Redesigning a minibinder against a bacterial DUF4911 domain-containing protein

Target sequence: MTQLLPHIKIETHESGRVFLVIDDYELFDFIDDYLAEKFEIFSESRTSKEREGGEVISLYFPIGVTVEQVSGAISSLSAAEVEEIYRLNNG

Starting binder, 90 residues: SLKEKRRKLYDVLYLFIGLVFRVLSDPAKRYEGNRILHRVFKDAVENGDYDLERVAREMFARILPLFTGENLGEAERGFREIMEEVRRLQ

Structure prediction before any mutation:
């Protein structure tokens, strides 16, 4: 699992699907919207897990979406921008 | 709260995305369905429309042309199941 930005990791599932692990629901909301609107990259499913510190969202992309596509899109965001979203919702 | 309403609307969006990927096998149709659903979600948020049943019905109506006679029955069964979940979210 590779850290792309604070609170955002990327990995490839055994199925071959790329997925993001996002440590905050509001950050997921922002990222999902950002990818859809700016890059037309659409996830096919998500899972949610409750843990100490809040909800963790795993966001799965269809076969054919590559690590390079997703990581390239995410790298257009700054760490400061991501931290601000996280801090506003986590105190 | 607005955050809670937005989250429930997102839950509805992903129920329909799940339907698209479960029922449609053609990648081009899956992509188009996903794009349409995100558009309906975005428009609802921009208009301040968080009525889950109204948005869910619009989502299904907008993706309906993607289903054929062979998978329409499955799509309609999935829609009914989604509407039950939508009512529980309200």
């Amino acid at each position: 699992m590779t850290q792309l930005l604070p609170h955002i990791k990327i990995e490839t599932h055994e199925s071959g699907r790329v997925f993001l692990v996002i440590d905050d629901y509001e950050l997921f909301d922002f990222i999902d919207d950002y990818l859809a609107e700016k890059f037309e990259i659409f996830s096919e499913s998500r899972t949610s897990k409750e843990r100490e510190g809040g909800e963790v969202i795993s966001l799965y992309f269809p076969i054919g979406v590559t690590v390079e596509q997703v990581s390239g899109a995410i790298s257009s965001l700054s760490a400061a921008e991501v931290e601000e979203i996280y801090r506003l919702n986590n105190g | 709260s607005l955050k809670e309403k937005r989250r429930k609307l997102y839950d509805v969006l992903y129920l329909f995305i799940g339907l698209v990927f479960r029922v449609l096998s053609d990648p081009a149709k899956r992509y188009e369905g996903n794009r349409i659903l995100h558009r309906v979600f975005k428009d609802a948020v921009e208009n301040g429309d968080y009525d889950l049943e109204r948005v869910a019905r619009e989502m299904f109506a907008r993706i309906l042309p993607l289903f054929t006679g062979e998978n329409l029955g499955e799509a309609e069964r999935g829609f009914r199941e989604i509407m039950e979940e939508v009512r529980r979210l309200q």

The site on the target is largely acidic. A helical stretch carries E26, D29, D32, D33 and E37 alongside Y25 and F28, a loop presents E40, F42 and S43, and a strand continues through E44, S45 and R46. The binder meets it with two helices: K3, R6, R7, Y10, D11, Y14, I17 and F21 on the first, and Y31, N34, R35, H38 and K42 on the second. All structures and binding changes here come from a model's assessment of each variant's interface, not from measurement.

Trial 1 changes H to R at position 38, in the binder's second helix. Predicted binding is greatly improved. Histidine rests against target A36 and F42. Arginine keeps the F42 contact, forms a salt bridge with D32 and hydrogen bonds to the side chain and backbone of S43. Its reach and positive charge probably suit this acidic spot, outweighing a lost bond from binder Y10 to the target's D29 backbone. This becomes the working design.

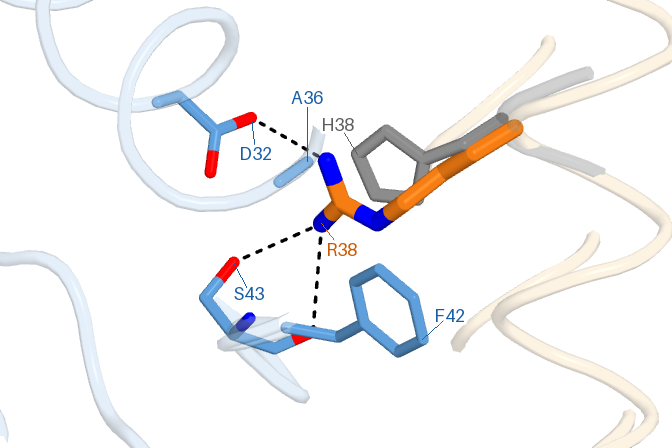
H to R at position 38, with the old side chain gray, the new one orange, and target D32, A36, F42 and S43 blue. Dashes in these pictures mark polar contacts in a single prediction; the text counts only contacts that most of the models share.

Trial 2 changes F to H at position 21, in the first helix. Modelled binding appears unaffected. Packing against target E44 and P62 gives way to a hydrogen bond with E44, while binder R38 loses a bond to target S43. A polar ring seems an adequate substitute, but F21 stays.

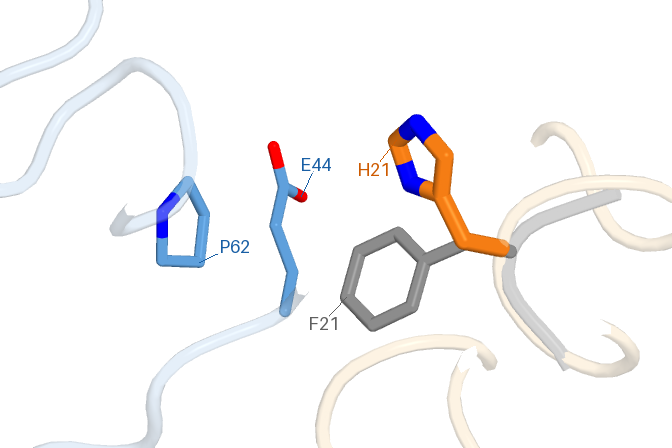
F to H at position 21, beside target E44 and P62.

Trial 3 combines F to K at position 21 with R to F at position 35. The binder is predicted to hold the target far less avidly. The original residues touch target E44 and P62, and F42, respectively. The variant cannot be placed reliably, so there are no new contacts to interpret and neither mutation can be singled out.

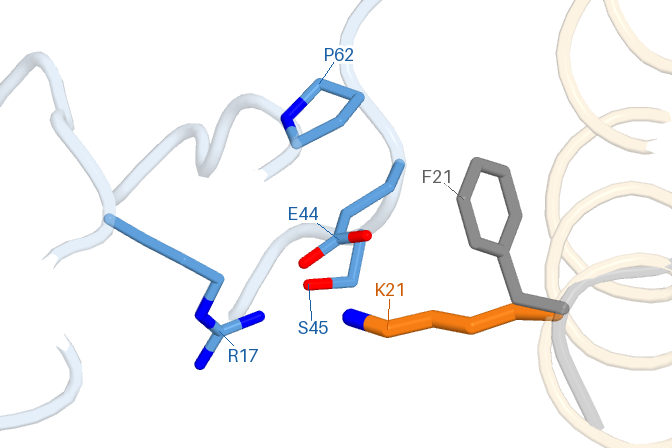
F to K at position 21, laid onto the earlier design's pose near target R17, E44, S45 and P62.

Trial 4 pairs Y to F at position 10 with N to S at position 34. The takeaway is that predicted binding deteriorates. Phenylalanine still lies against target F28, D29 and D32 but lacks the hydroxyl that bonds to D32. Serine keeps target F42 but loses the bond to the S43 backbone, as does binder R38. These polar losses may together explain the decline.

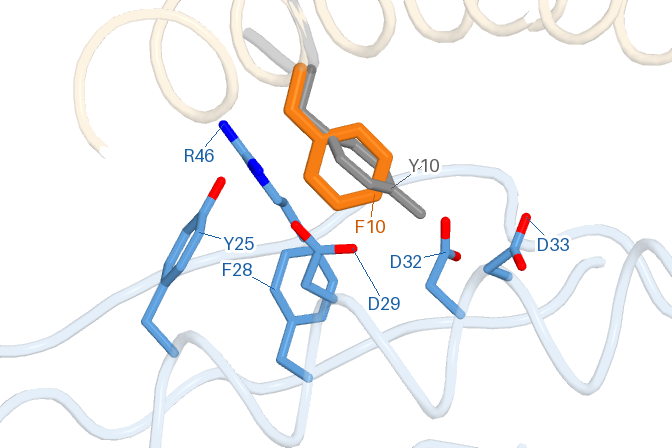
Y to F at position 10, among target F28, D29 and D32.

Trial 5 makes Y to V at position 31 and N to L at position 34. The computed consequence is preserved binding. Valine gives up a hydrogen bond to target E40 and only grazes F42, while leucine packs against F42 without bonding to S43. A new salt bridge from binder R35 to target E40 may compensate. Neither mutation is kept.

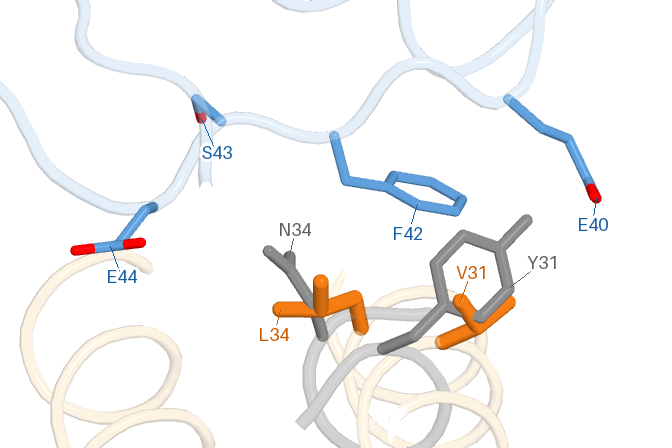
N to L at position 34 and Y to V at position 31, near target E40, F42 and S43.

Trial 6 changes Y to W at position 14, in the first helix. The modelled complex is likely much looser than with the working design. Tryptophan spreads over target F28, S43 through R46, and L59, but drops tyrosine's hydrogen bonds to D32 and S43. Binder R6 and F21 also lose packing on target D29 and P62, respectively, suggesting that the larger ring disturbs how the helix sits.

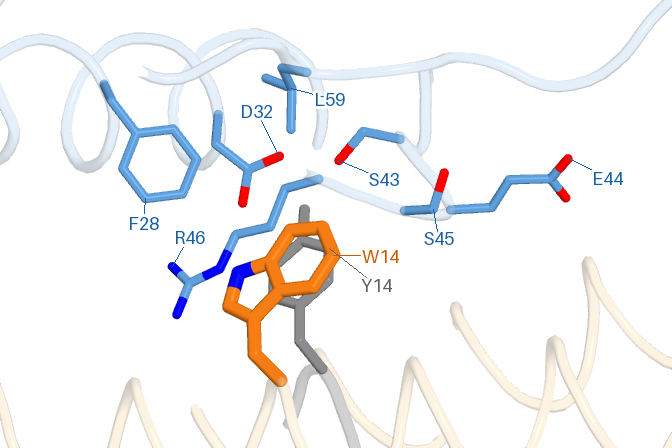
Y to W at position 14, with target F28, D32, S43, R46 and L59.

Trial 7 tests N to S at position 34 alone. Predicted binding is preserved, and the working design stands. The bond to the target's S43 backbone disappears again, while binder R35 trades packing on target F42 for a salt bridge with E40. The decline in trial 4 therefore probably involves position 10, alone or in combination.

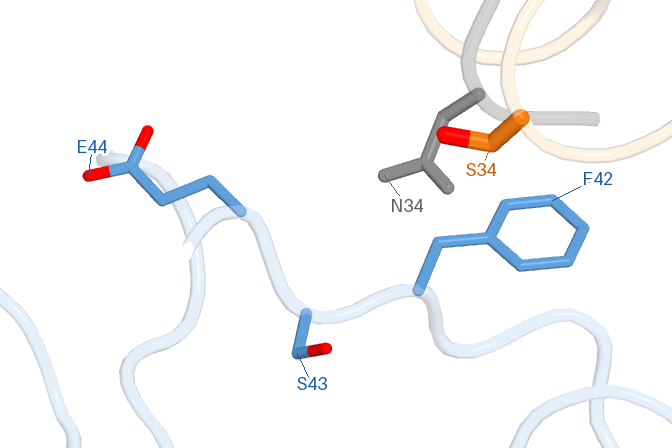
N to S at position 34, beside target F42, S43 and E44.

Trial 8 combines Y to F at position 14 with K to R at position 42. In the model, binding appears unchanged, and neither is adopted. Phenylalanine packs against target F28, S45, R46 and L59 without tyrosine's hydrogen bonds, and the salt bridge from position 42 shifts from target D33 to E37. Unless arginine masks a loss, the hydroxyl is dispensable, which points to bulk as tryptophan's problem.

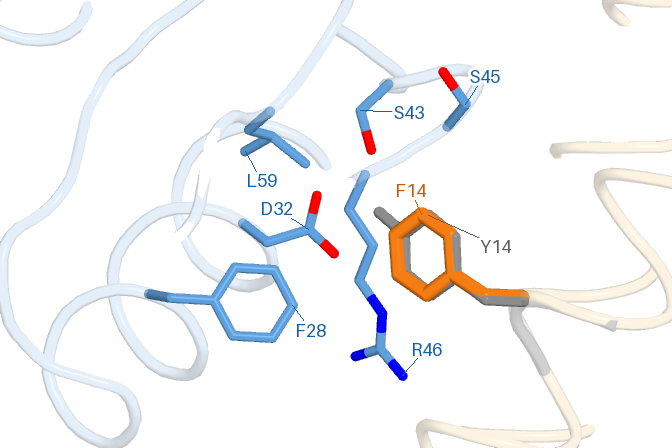
Y to F at position 14, among target F28, D32, S43, S45, R46 and L59.

Trial 9 changes Y to N at position 10. By prediction, the binder may well bind just as before. Asparagine keeps target F28, leaves D29 and D32, and hydrogen bonds to R46. The ring seems unnecessary when another polar contact is available. Y10 stays.

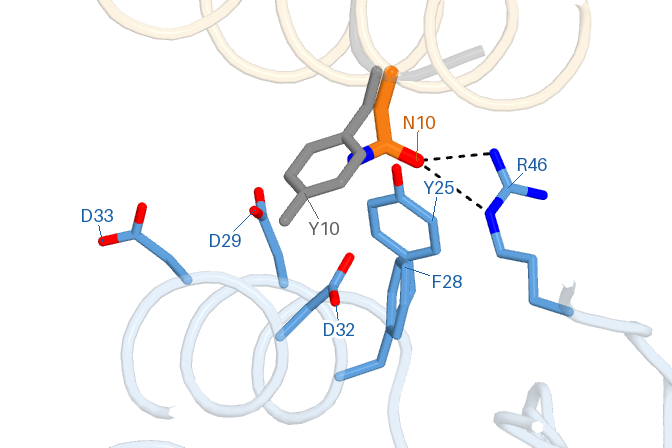
Y to N at position 10, with target F28, D29, D32 and R46.

Trial 10 changes R to I at position 7, in the first helix. Here computed binding deteriorates sharply. Isoleucine still touches target Y25 but cannot form arginine's salt bridge with E55. Binder K3 also loses its bond to target N89, and binder Y10 its packing on target D32. The charge pair plausibly anchors this end of the helix.

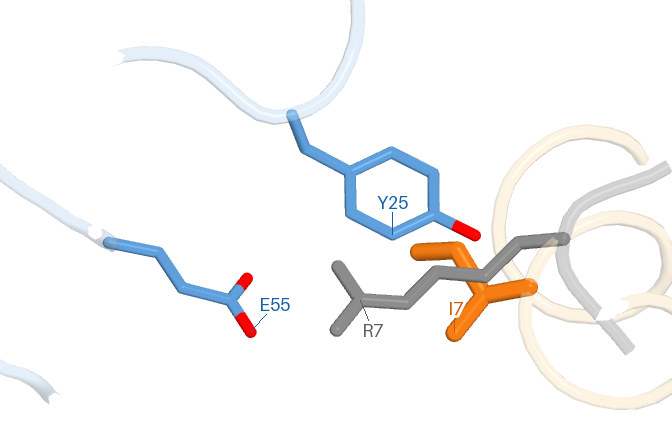
R to I at position 7, beside target Y25 and E55.

Trial 11 changes Y to W at position 10. The expected consequence is unchanged binding, and the mutation is set aside. Tryptophan retains packing on target F28, D29 and D32 and hydrogen bonds to D29 instead of D32. Like tyrosine and asparagine, and unlike phenylalanine, it offers a hydrogen bond donor, which may be what matters here.

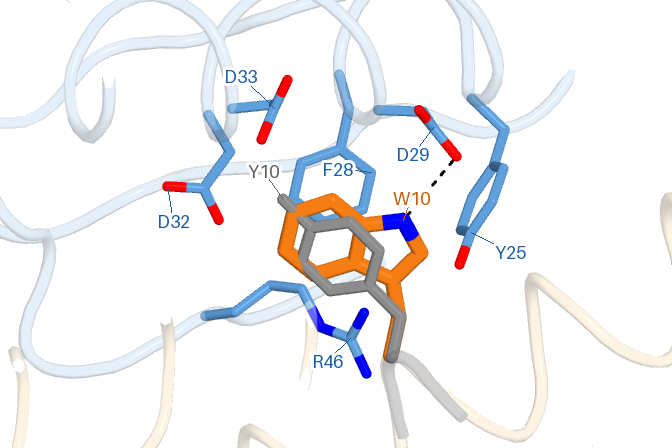
Y to W at position 10, among target F28, D29 and D32.

Trial 12 changes R to I at position 35, in the second helix. The predicted complex is likely looser than with the working design. Both residues lean on target F42, so the contacts do not explain this. Removing a positive charge near an acidic loop is one possible cause.

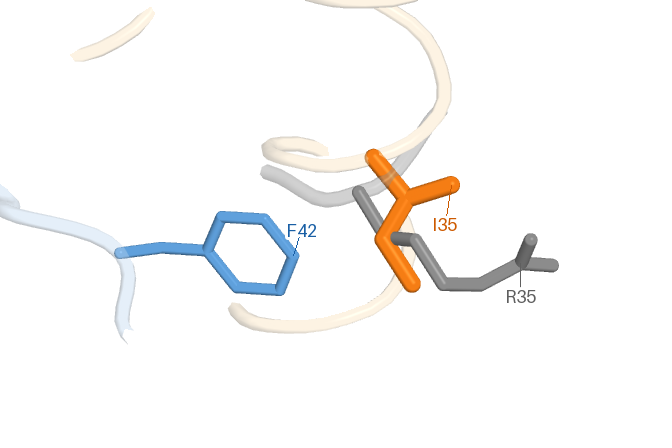
R to I at position 35, next to target F42.

Trial 13 changes F to R at position 21. Predicted binding is severely impaired. Arginine touches target E44 and bonds to its backbone but leaves P62. Histidine also leaves P62 without penalty, so the preference may be for a compact ring over a long charged chain.

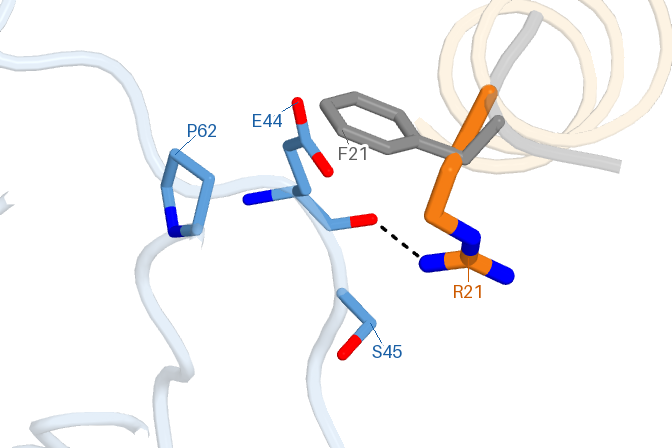
F to R at position 21, near target E44, S45 and P62.

Trial 14 pairs R to L at position 35 with R to M at position 38. Modelled binding appears greatly diminished, and no dependable arrangement of the complex emerges. Both arginines touch target F42, and binder R38 also engages target D32 and S43. Nonpolar side chains cannot supply those polar bonds, though each mutation's share of the loss is unknown.

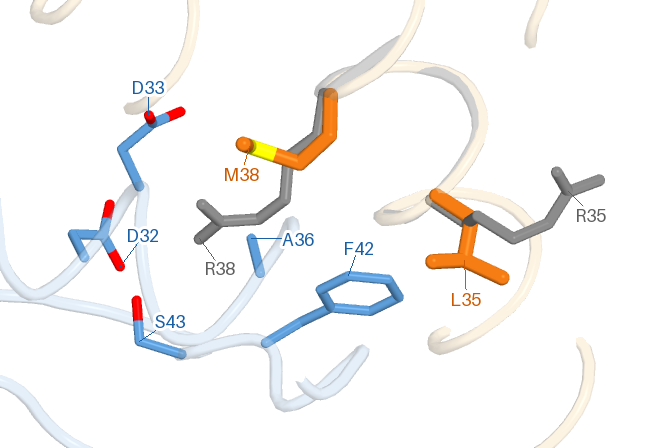
R to M at position 38 and R to L at position 35, laid onto the earlier design's pose near target D32, D33, A36, F42 and S43.

Trial 15 changes N to T at position 34. The binder is expected to bind about as before, so N34 stays. Threonine keeps target F42, while both this position and binder R38 lose their hydrogen bonds to target S43. The salt bridge from binder R35 to target E40 reappears and may offset that.

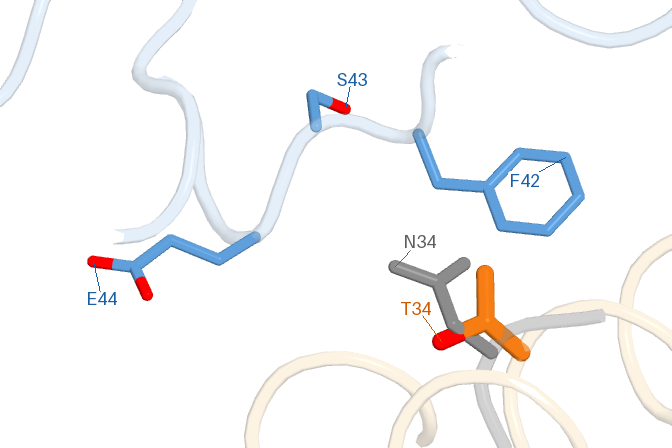
N to T at position 34, beside target F42, S43 and E44.

Trial 16 combines K to R at position 3 with R to A at position 6. The upshot is that predicted binding deteriorates. Position 3 exchanges a hydrogen bond to target N89 for a salt bridge with E26. Alanine loses the salt bridge to target D29 and finds no lasting contact. That loss may outweigh the gain, but the mutations are not tested separately.

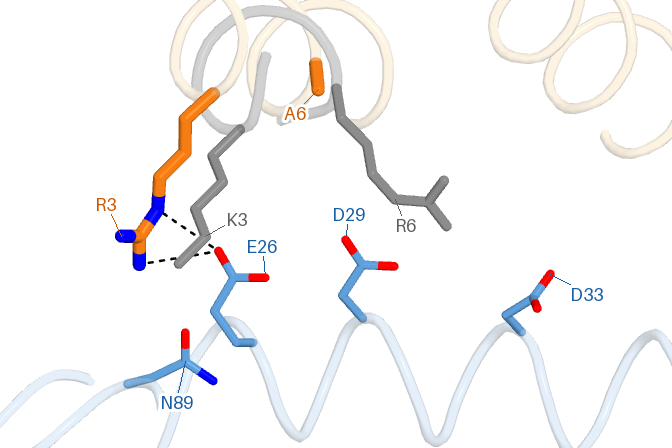
K to R at position 3 and R to A at position 6, with target E26, D29, D33 and N89.

Trial 17 pairs Y to K at position 10 with N to L at position 34. The predicted consequence is strengthened binding, and both enter the working design. Lysine keeps target F28 and replaces tyrosine's hydrogen bond with salt bridges to D29, D32 and D33. Leucine retains target F42 without the S43 bond, and binder R6 gains a salt bridge to target D33. Charge matching is a plausible explanation, especially as leucine was part of a neutral pair in trial 5, but neither mutation is isolated.

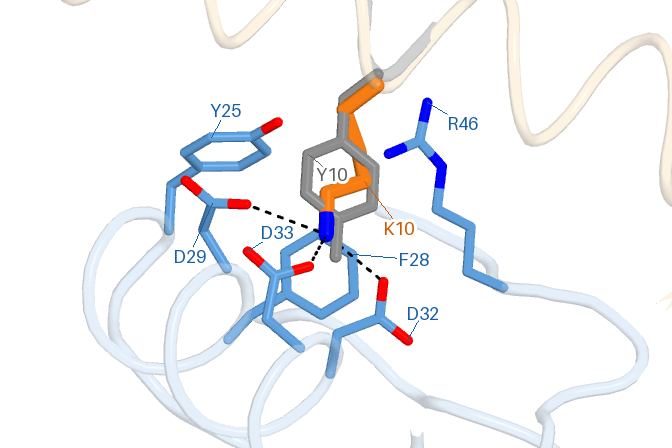
Y to K at position 10, among target F28, D29, D32 and D33.

The best design overall carries H to R at position 38, Y to K at position 10 and N to L at position 34, and is predicted to bind far better than the start, with a confidently modelled interface.

Final sequence: SLKEKRRKLKDVLYLFIGLVFRVLSDPAKRYEGLRILRRVFKDAVENGDYDLERVAREMFARILPLFTGENLGEAERGFREIMEEVRRLQ

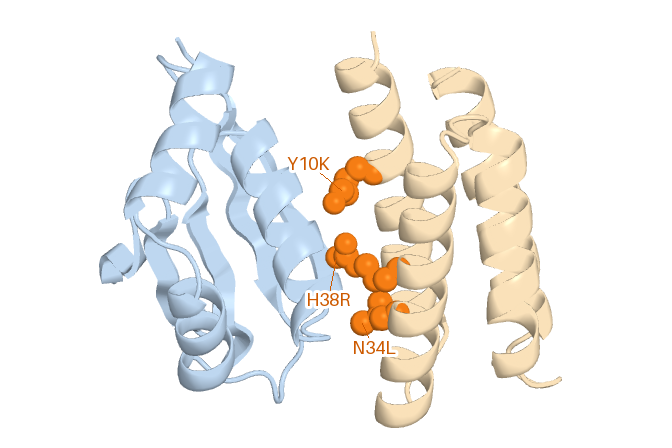
The whole final complex, with the target pale blue, the binder pale orange and the side chains that differ from the start as orange spheres.

The predictions favor long, positively charged side chains facing the target's acidic residues. On the binder, the clearest cases are R38, reaching target D32, D33 and S43, and R7, pairing with target E55. Binder R6 and R35 also seem worth keeping. Position 10 accepts varied hydrogen bond donors and fares best as lysine, alongside leucine at position 34.

Binder positions 14 and 21 favor modestly sized rings: tyrosine or perhaps phenylalanine at 14, and phenylalanine or histidine at 21. Position 34 tolerates several side chains against target F42. The predictions argue against tryptophan at 14, a long positive side chain at 21, and nonpolar replacements for the interface arginines.